# Nanobody substitutions against a Dokdonella winged helix-turn-helix protein

The target is a winged helix-turn-helix domain-containing protein from Dokdonella, or possibly one domain of it.

Target sequence: MRSPITYLFDDFRLDRSARELRRDGVPVTVPTRVFDCLLYLIENRERAVGRDELVAALWGRVDVSDAQLGQIVLRARRAIGDDGNDQRYIRTMPKFGYRWLA

Starting nanobody, numbered sequentially along the chain: QVQLQESGGGLVQAGGSLRVSCAASGRTSGFLATAWFRQAPGKEREFLAAMRWNDNTDYGDSVRGRFTISRDYAKNSVDLQLDGLRPEDTAVYYCAALVKPGDRYSASAYQYWGQGTQVTVSS

Here is the predicted structure of the unmutated complex.
């Protein structure tokens, strides 16, 4: 049975089962790992997600550089109109990881 | 804390089908995967299938397309549909949860386990 779960924030709709991100009904194309980054942070939004946990969720292993993770987070921010300065949706938690704020 | 509860086991004739369900209670955020294993008497636990947090699936070779793992979001369960059952499928079926990086195919990687549900297939 497929999930009907859709996450809504501002003008965005993230559909878990269709694996689609839309803004104002228009698809926003993102790579699989970027989509999973958004999805994992949203589904764990009640807490901060540590670096190793997020890496494990996205790669299935922990031997991933900070630069590789940072690039995925950067692209996730760009996909939803966030950025490293305002961090309206994805907050960097220094020396720990990341957290979904919306 | 987290508890896993299997259900749906029972007695079935060869060629029949059963659906086993794994319900999780407590906080399930951070589950990287939920998997089904089975253990026949005198044997090691055998990996059957895993449902990853993002709904990707993994299957063990022994199920040969006969078993199907799925997620039921209304029940917050991970189910295993067992089709084409044979007497050699008789075992205790276990649900397990992976909450830290590890080999999804290895029972030793899993941190939480249910008590198991008996499946018995008569000839």
């Amino acid at each position: 049975m497929r999930s009907p779960i859709t996450y809504l924030f501002d003008d965005f709709r993230l559909d878990r089962s269709a694996r689609e991100l839309r803004r104002d009904g228009v698809p926003v194309t993102v790579p699989t790992r970027v989509f999973d980054c958004l999805l994992y942070l949203i589904e764990n939004r009640e807490r901060a997600v540590g670096r190793d946990e997020l890496v494990a969720a996205l790669w299935g292993r922990v031997d991933v550089s900070d630069a590789q993770l940072g690039q995925i987070v950067l692209r996730a921010r760009r996909a939803i109109g966030d950025d490293g300065n305002d961090q309206r949706y994805i907050r960097t938690m220094p020396k720990f990881g990341y957290r979904w704020l919306a | 804390q987290v508890q896993l509860q299997e259900s749906g086991g029972g007695l079935v004739q060869a060629g029949g089908s059963l659906r086993v369900s794994c319900a999780a209670s407590g906080r399930t955020s951070g589950f990287l995967a939920t998997a089904w294993f089975r253990q026949a008497p005198g044997k090691e636990r055998e990996f059957l299938a895993a449902m990853r947090w993002n709904d990707n699936t993994d299957y063990g070779d022994s199920v040969r397309g006969r078993f199907t793992i799925s997620r039921d979001y209304a029940k917050n369960s991970v189910d295993l549909q067992l089709d084409g059952l044979r007497p050699e499928d008789t075992a205790v079926y276990y649900c397990a949860a992976l909450v830290k990086p590890g080999d999804r195919y290895s029972a030793s990687a899993y941190q939480y386990w249910g008590q198991g549900t008996q499946v018995t297939v008569s000839s």

All structures here are predicted, and every verdict on binding is computed from their interfaces rather than measured.

## Glycine 30 to valine, tryptophan 53 to isoleucine

Changing glycine 30 to valine and tryptophan 53 to isoleucine ranks far lower than the parent, the best design so far. In the parent, the backbone of CDR1's Gly30 hydrogen-bonds to target Asn44, while CDR2's Trp53 rests against target Asp36, Leu39, Tyr40 and Ala57. Isoleucine probably cannot cover that broad patch, but the mutant has no reliable pose, and either substitution could be responsible.

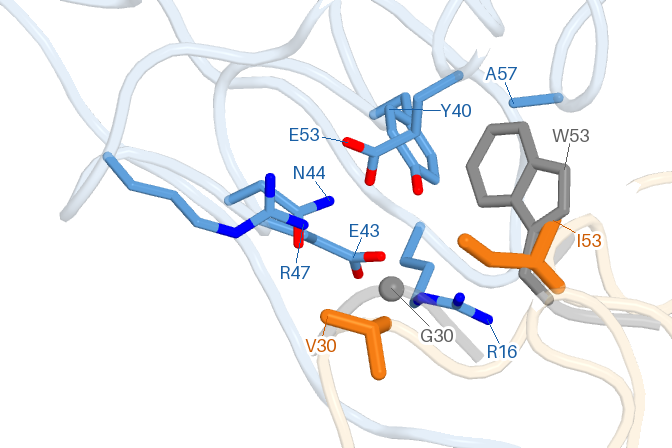
Valine 30 and isoleucine 53 overlaid on the parent's pose near target Tyr40, Asn44 and Ala57, with old side chains gray, new ones orange and target residues blue. Only one of the repeated predictions is pictured each time, with dashes for its possible hydrogen bonds; only those that persist from model to model count as bonds in the text.

## Glycine 30 to glutamate

On its own, glycine 30 to glutamate is predicted to be strongly deleterious. The model no longer places the nanobody with confidence. The backbone approach to target Asn44 may depend on glycine's small size or flexibility.

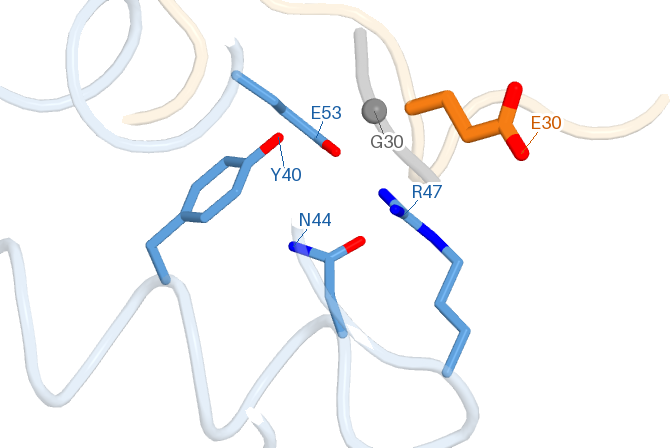
Glycine 30 to glutamate, with target Tyr40, Asn44, Arg47 and Glu53.

## Arginine 27 to leucine, leucine 32 to asparagine

Computed binding goes down with arginine 27 to leucine and leucine 32 to asparagine. In the parent's CDR1, Arg27 forms a salt bridge with target Glu46 and Leu32 touches target Ala57. Removing both a charge pair and a hydrophobic contact is plausibly costly, though the mutant's pose is too uncertain to check.

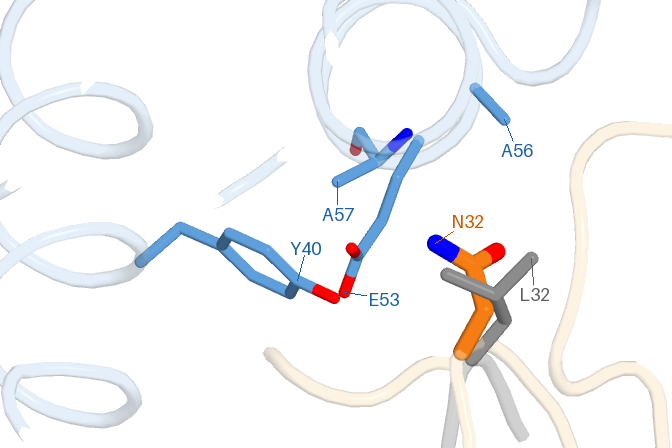
Leucine 32 to asparagine, with target Tyr40, Ala56 and Ala57.

## Lysine 100 to arginine, proline 101 to lysine

The CDR3 mutant with lysine 100 to arginine and proline 101 to lysine ranks higher and becomes the parent. Pro101 lies against target Ala56 and Val62, whereas Lys101 runs along target Arg61 and pairs with Asp63. Position 100 has no stable contact in either model. Elsewhere, nanobody Asp103 gains a salt bridge to target Arg61, and Leu32 reaches target Tyr40. Better charge matching is a likely explanation, though the two substitutions are not separated.

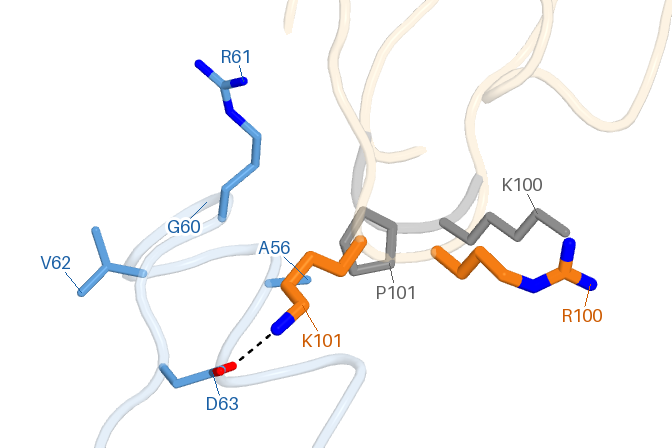
Arginine 100 and lysine 101, with target Ala56, Arg61, Val62 and Asp63.

## Arginine 52 to asparagine

Arginine 52 to asparagine, in CDR2, gives a much poorer predicted binder. Neither side chain holds a steady contact, and nanobody Leu32 even gains one with target Ala56, so the contacts do not explain the loss. Arg52 might support the loop carrying Trp53.

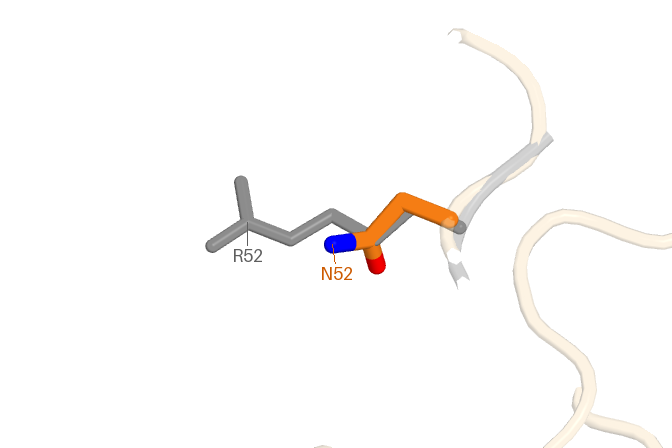
Arginine 52 to asparagine, with no target residue close enough to draw.

## Serine 29 to asparagine, lysine 101 to glutamine

Together, serine 29 to asparagine and lysine 101 to glutamine come out far behind in the prediction. In CDR1, Asn29 keeps the serine's hydrogen bond to target Glu46. Gln101 hydrogen-bonds to the backbone of target Arg61 and Val62 but gives up the Asp63 salt bridge. The lost charge is a suspect, although Asn29 may contribute.

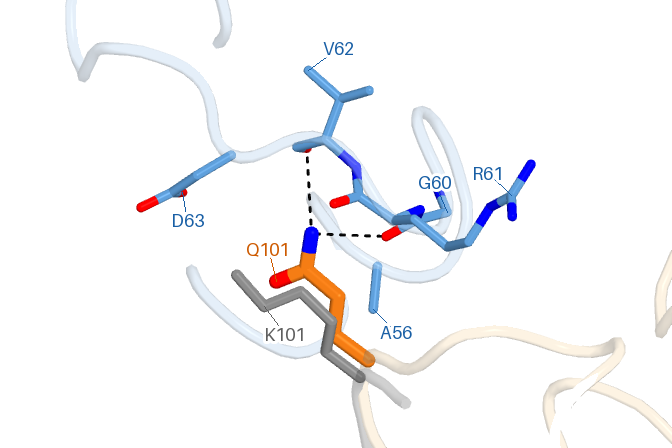
Lysine 101 to glutamine, with target Arg61, Val62 and Asp63.

## Lysine 101 to asparagine

Lysine 101 to asparagine alone ranks far lower. Asn101 touches target Ala56 and hydrogen-bonds to the backbone of Gly60 and Arg61, but the bridge to Asp63 is gone. Neutral hydrogen bonds seem a poor exchange for lysine's reach and charge.

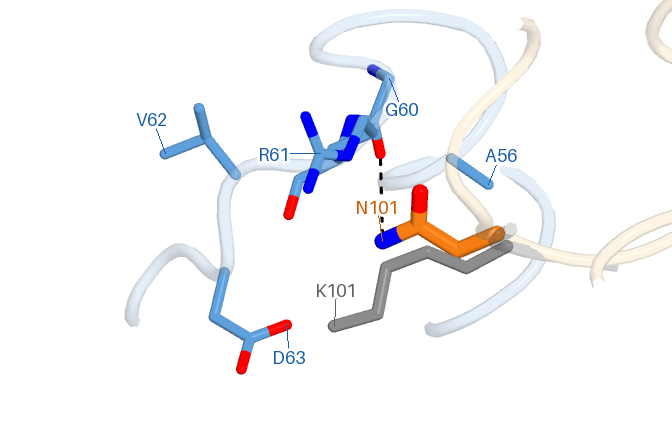
Lysine 101 to asparagine, with target Gly60, Arg61 and Asp63.

## Serine 29 to leucine

With serine 29 to leucine, computed binding falls sharply and no dependable pose emerges. Leucine cannot reproduce the serine's hydrogen bond to target Glu46, and probably suits these charged surroundings poorly.

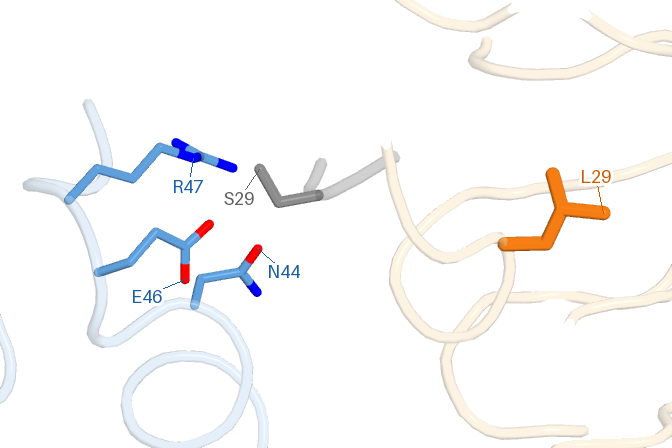
Serine 29 to leucine, overlaid on the parent's pose near target Asn44, Glu46 and Arg47.

## Glycine 30 to threonine, asparagine 54 to proline

Combining glycine 30 to threonine with asparagine 54 to proline is predicted to be highly deleterious. The parent's Gly30 just grazes target Tyr40, Asn44, Arg47 and Glu53, and Asn54 in CDR2 hydrogen-bonds to target Asp36. Proline cannot donate that bond, and both substitutions restrict the backbone. Either could account for the mutant's uncertain placement.

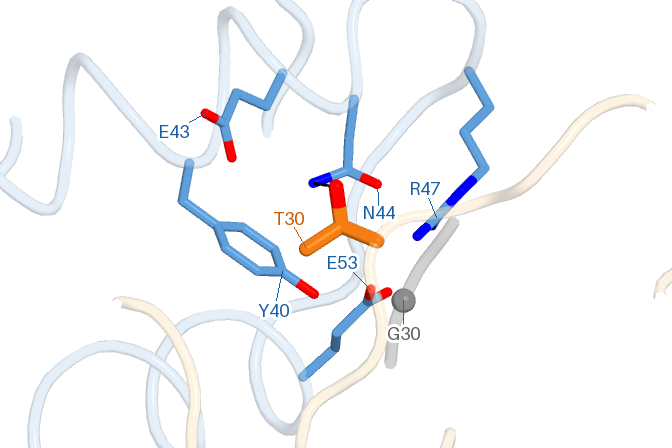
Glycine 30 to threonine, with target Tyr40, Asn44, Arg47 and Glu53.

## Glycine 30 to serine, leucine 32 to tryptophan

The mutant carrying glycine 30 to serine and leucine 32 to tryptophan is a far poorer predicted binder, with no trustworthy pose. In the parent, Gly30 skims the surface and Leu32 fits against target Tyr40 and Ala57. Added bulk at either position may disturb that fit.

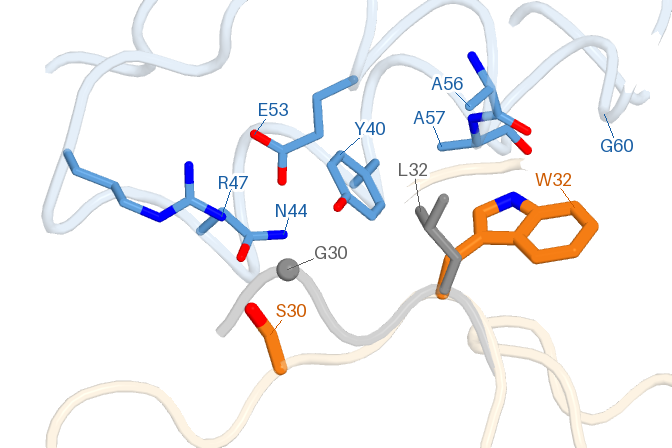
Serine 30 and tryptophan 32, overlaid on the parent's pose near target Tyr40, Asn44 and Ala57.

## Tyrosine 105 to leucine, serine 106 to arginine

Tyrosine 105 to leucine with serine 106 to arginine comes out ahead in the prediction, and both are carried forward. Neither CDR3 position touches the target consistently, before or after. The contacts offer no explanation, though an effect on loop shape is possible.

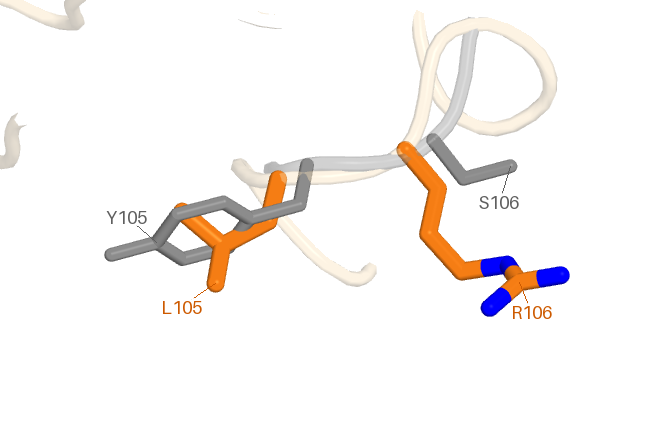
Leucine 105 and arginine 106, with no target residue close enough to draw.

## Aspartate 103 to glycine

Replacing aspartate 103 with glycine sends computed binding steeply down. Asp103 lies against target Arg61 and forms a salt bridge with it, while Gly103 only brushes target Gly60. A hydrogen bond from nanobody Ser29 to target Arg47 also disappears. The aspartate appears to help anchor CDR3.

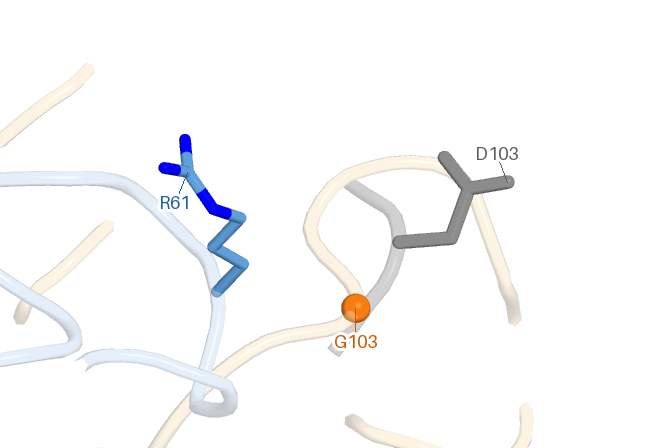
Aspartate 103 to glycine, with target Arg61.

## Asparagine 54 to glutamate, glycine 102 to aspartate

Asparagine 54 to glutamate plus glycine 102 to aspartate ranks far below the parent. Glu54 would put a negative charge beside target Asp36, the asparagine's hydrogen-bond partner. Asp102 adds a side chain where CDR3 only skirts target Arg61. Repulsion or loop strain is plausible, but the pose is unresolved.

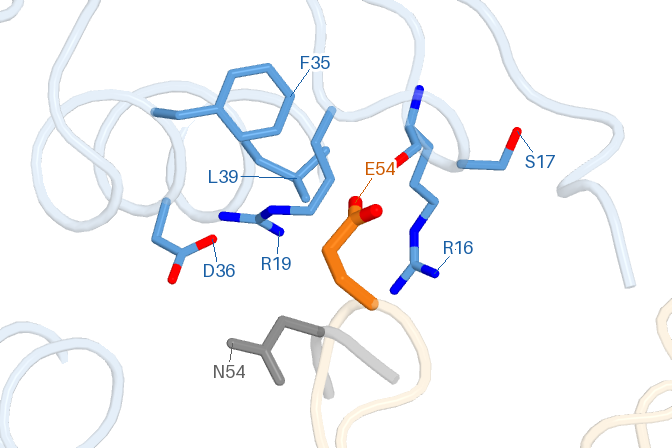
Asparagine 54 to glutamate, overlaid on the parent's pose near target Arg16, Arg19 and Asp36.

## Asparagine 54 to arginine, aspartate 103 to phenylalanine

The pairing of asparagine 54 to arginine and aspartate 103 to phenylalanine is predicted to be very deleterious. Arg54 turns the hydrogen bond with target Asp36 into a salt bridge. Phe103, however, trades the bridge to target Arg61 for a backbone hydrogen bond with Gly60, and the pose shifts. Since glycine at 103 also does badly, the missing aspartate may be enough to explain this.

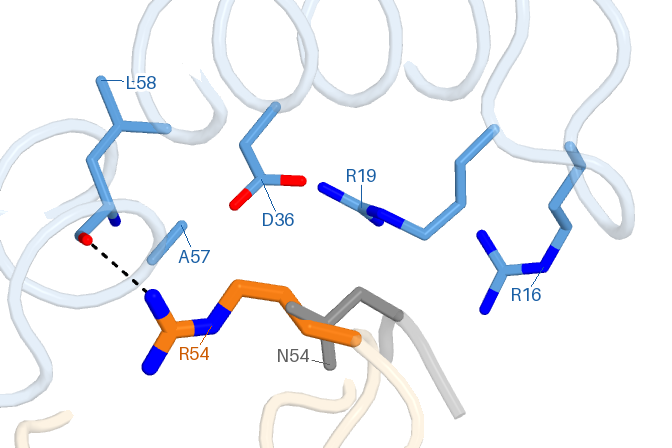
Asparagine 54 to arginine, with target Arg16, Arg19 and Asp36.

## Glycine 30 to tryptophan, lysine 101 to glutamine

Glycine 30 to tryptophan with lysine 101 to glutamine ranks lower. Trp30 loses the backbone bond to target Asn44 and only glances off Arg47, which no longer bonds to nanobody Ser29. Gln101 leaves target Arg61 and Asp63 for Asp52. A pose survives despite the large ring, so crowding alone probably does not explain the preference for glycine.

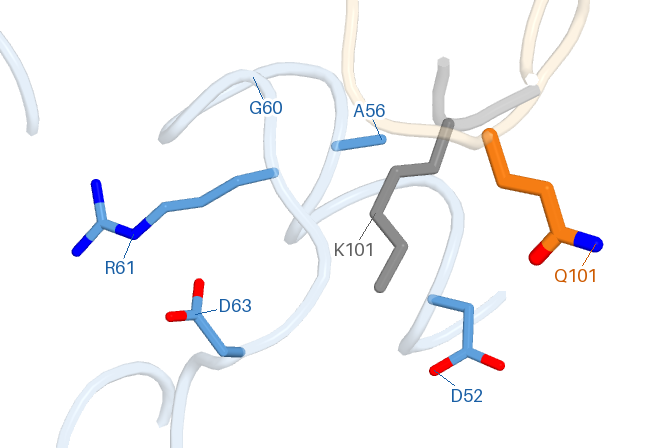
Lysine 101 to glutamine, with target Asp52, Arg61 and Asp63.

## Threonine 28 to isoleucine

Threonine 28 to isoleucine is predicted to be beneficial, and this mutant becomes the parent. Neither residue at this CDR1 position makes a lasting target contact. Over in CDR3, Arg104 now rests against target Gly60, so any effect is presumably indirect.

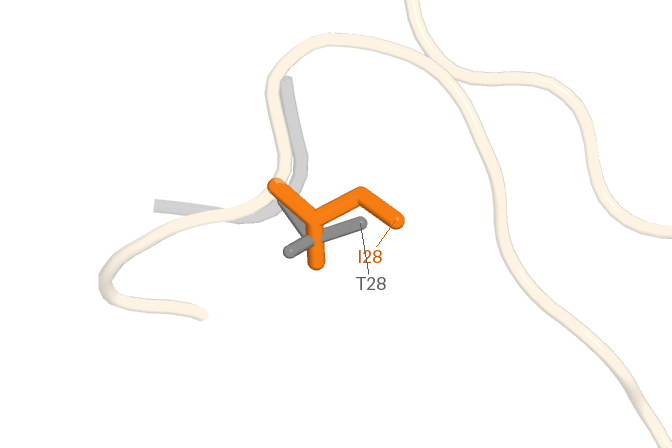
Threonine 28 to isoleucine, with the parent overlaid on the mutant's pose and no target residue close enough to draw.

## Aspartate 55 to threonine, aspartate 103 to asparagine

Changing aspartate 55 to threonine and aspartate 103 to asparagine makes a much poorer predicted binder. CDR2's Asp55 bridges target Arg2 and Arg16, and Asp103 lies against target Arg61. Neither replacement keeps a steady contact, and framework Tyr73 loses its hydrogen bond to target Arg2. These arginines appear to favor acidic partners, though each substitution's share is unknown.

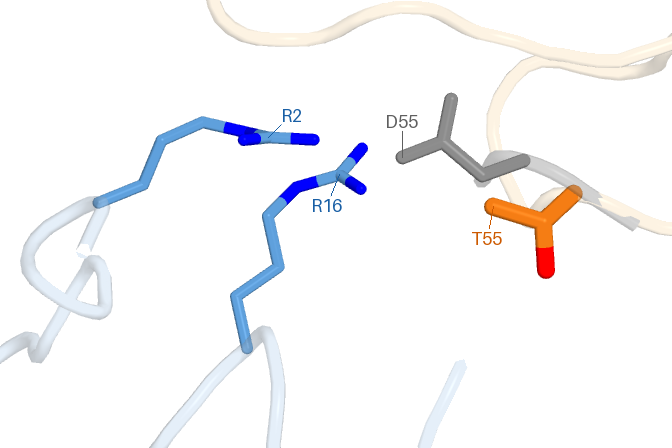
Aspartate 55 to threonine, with target Arg2 and Arg16.

## The resulting design

The best design carries threonine 28 to isoleucine, lysine 100 to arginine, proline 101 to lysine, tyrosine 105 to leucine and serine 106 to arginine. It ranks far higher than the start, with a confidently predicted interface.

Final sequence: QVQLQESGGGLVQAGGSLRVSCAASGRISGFLATAWFRQAPGKEREFLAAMRWNDNTDYGDSVRGRFTISRDYAKNSVDLQLDGLRPEDTAVYYCAALVRKGDRLRASAYQYWGQGTQVTVSS

Some contacts have moved along the way. Nanobody Arg100 now forms a salt bridge with target Glu53, despite lying against the like-charged Arg47, and Lys101 sits against target Asp52 instead of pairing with Asp63.

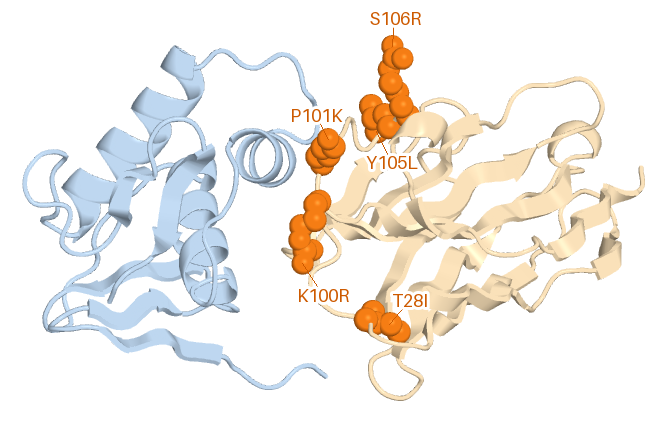
The final complex, with the target pale blue, the nanobody pale orange and side chains that differ from the start as orange spheres.

## What this target wants from a binder

The predictions favor hydrophobic cover for the target's helical patch around Leu39, Tyr40 and Ala57, supplied by nanobody Trp53 and Leu32. Around it they favor matched polar partners: a hydrogen-bond donor at 54 for target Asp36, and Asp55 with Tyr73 for target Arg2, with Asp55 also reaching Arg16. In CDR3, they favor long basic side chains at 100 and 101 near the target's acidic residues, Asp103 beside target Arg61, and Arg104 against target Gly60. Several of these preferences rest on paired substitutions or modelled contacts alone.

The models argue against replacing Gly30, putting leucine at 29, or neutralizing Lys101 or Asp103. Positions without steady contacts also matter: the predictions favor keeping Arg52, along with Ile28 and the Leu105 and Arg106 pair.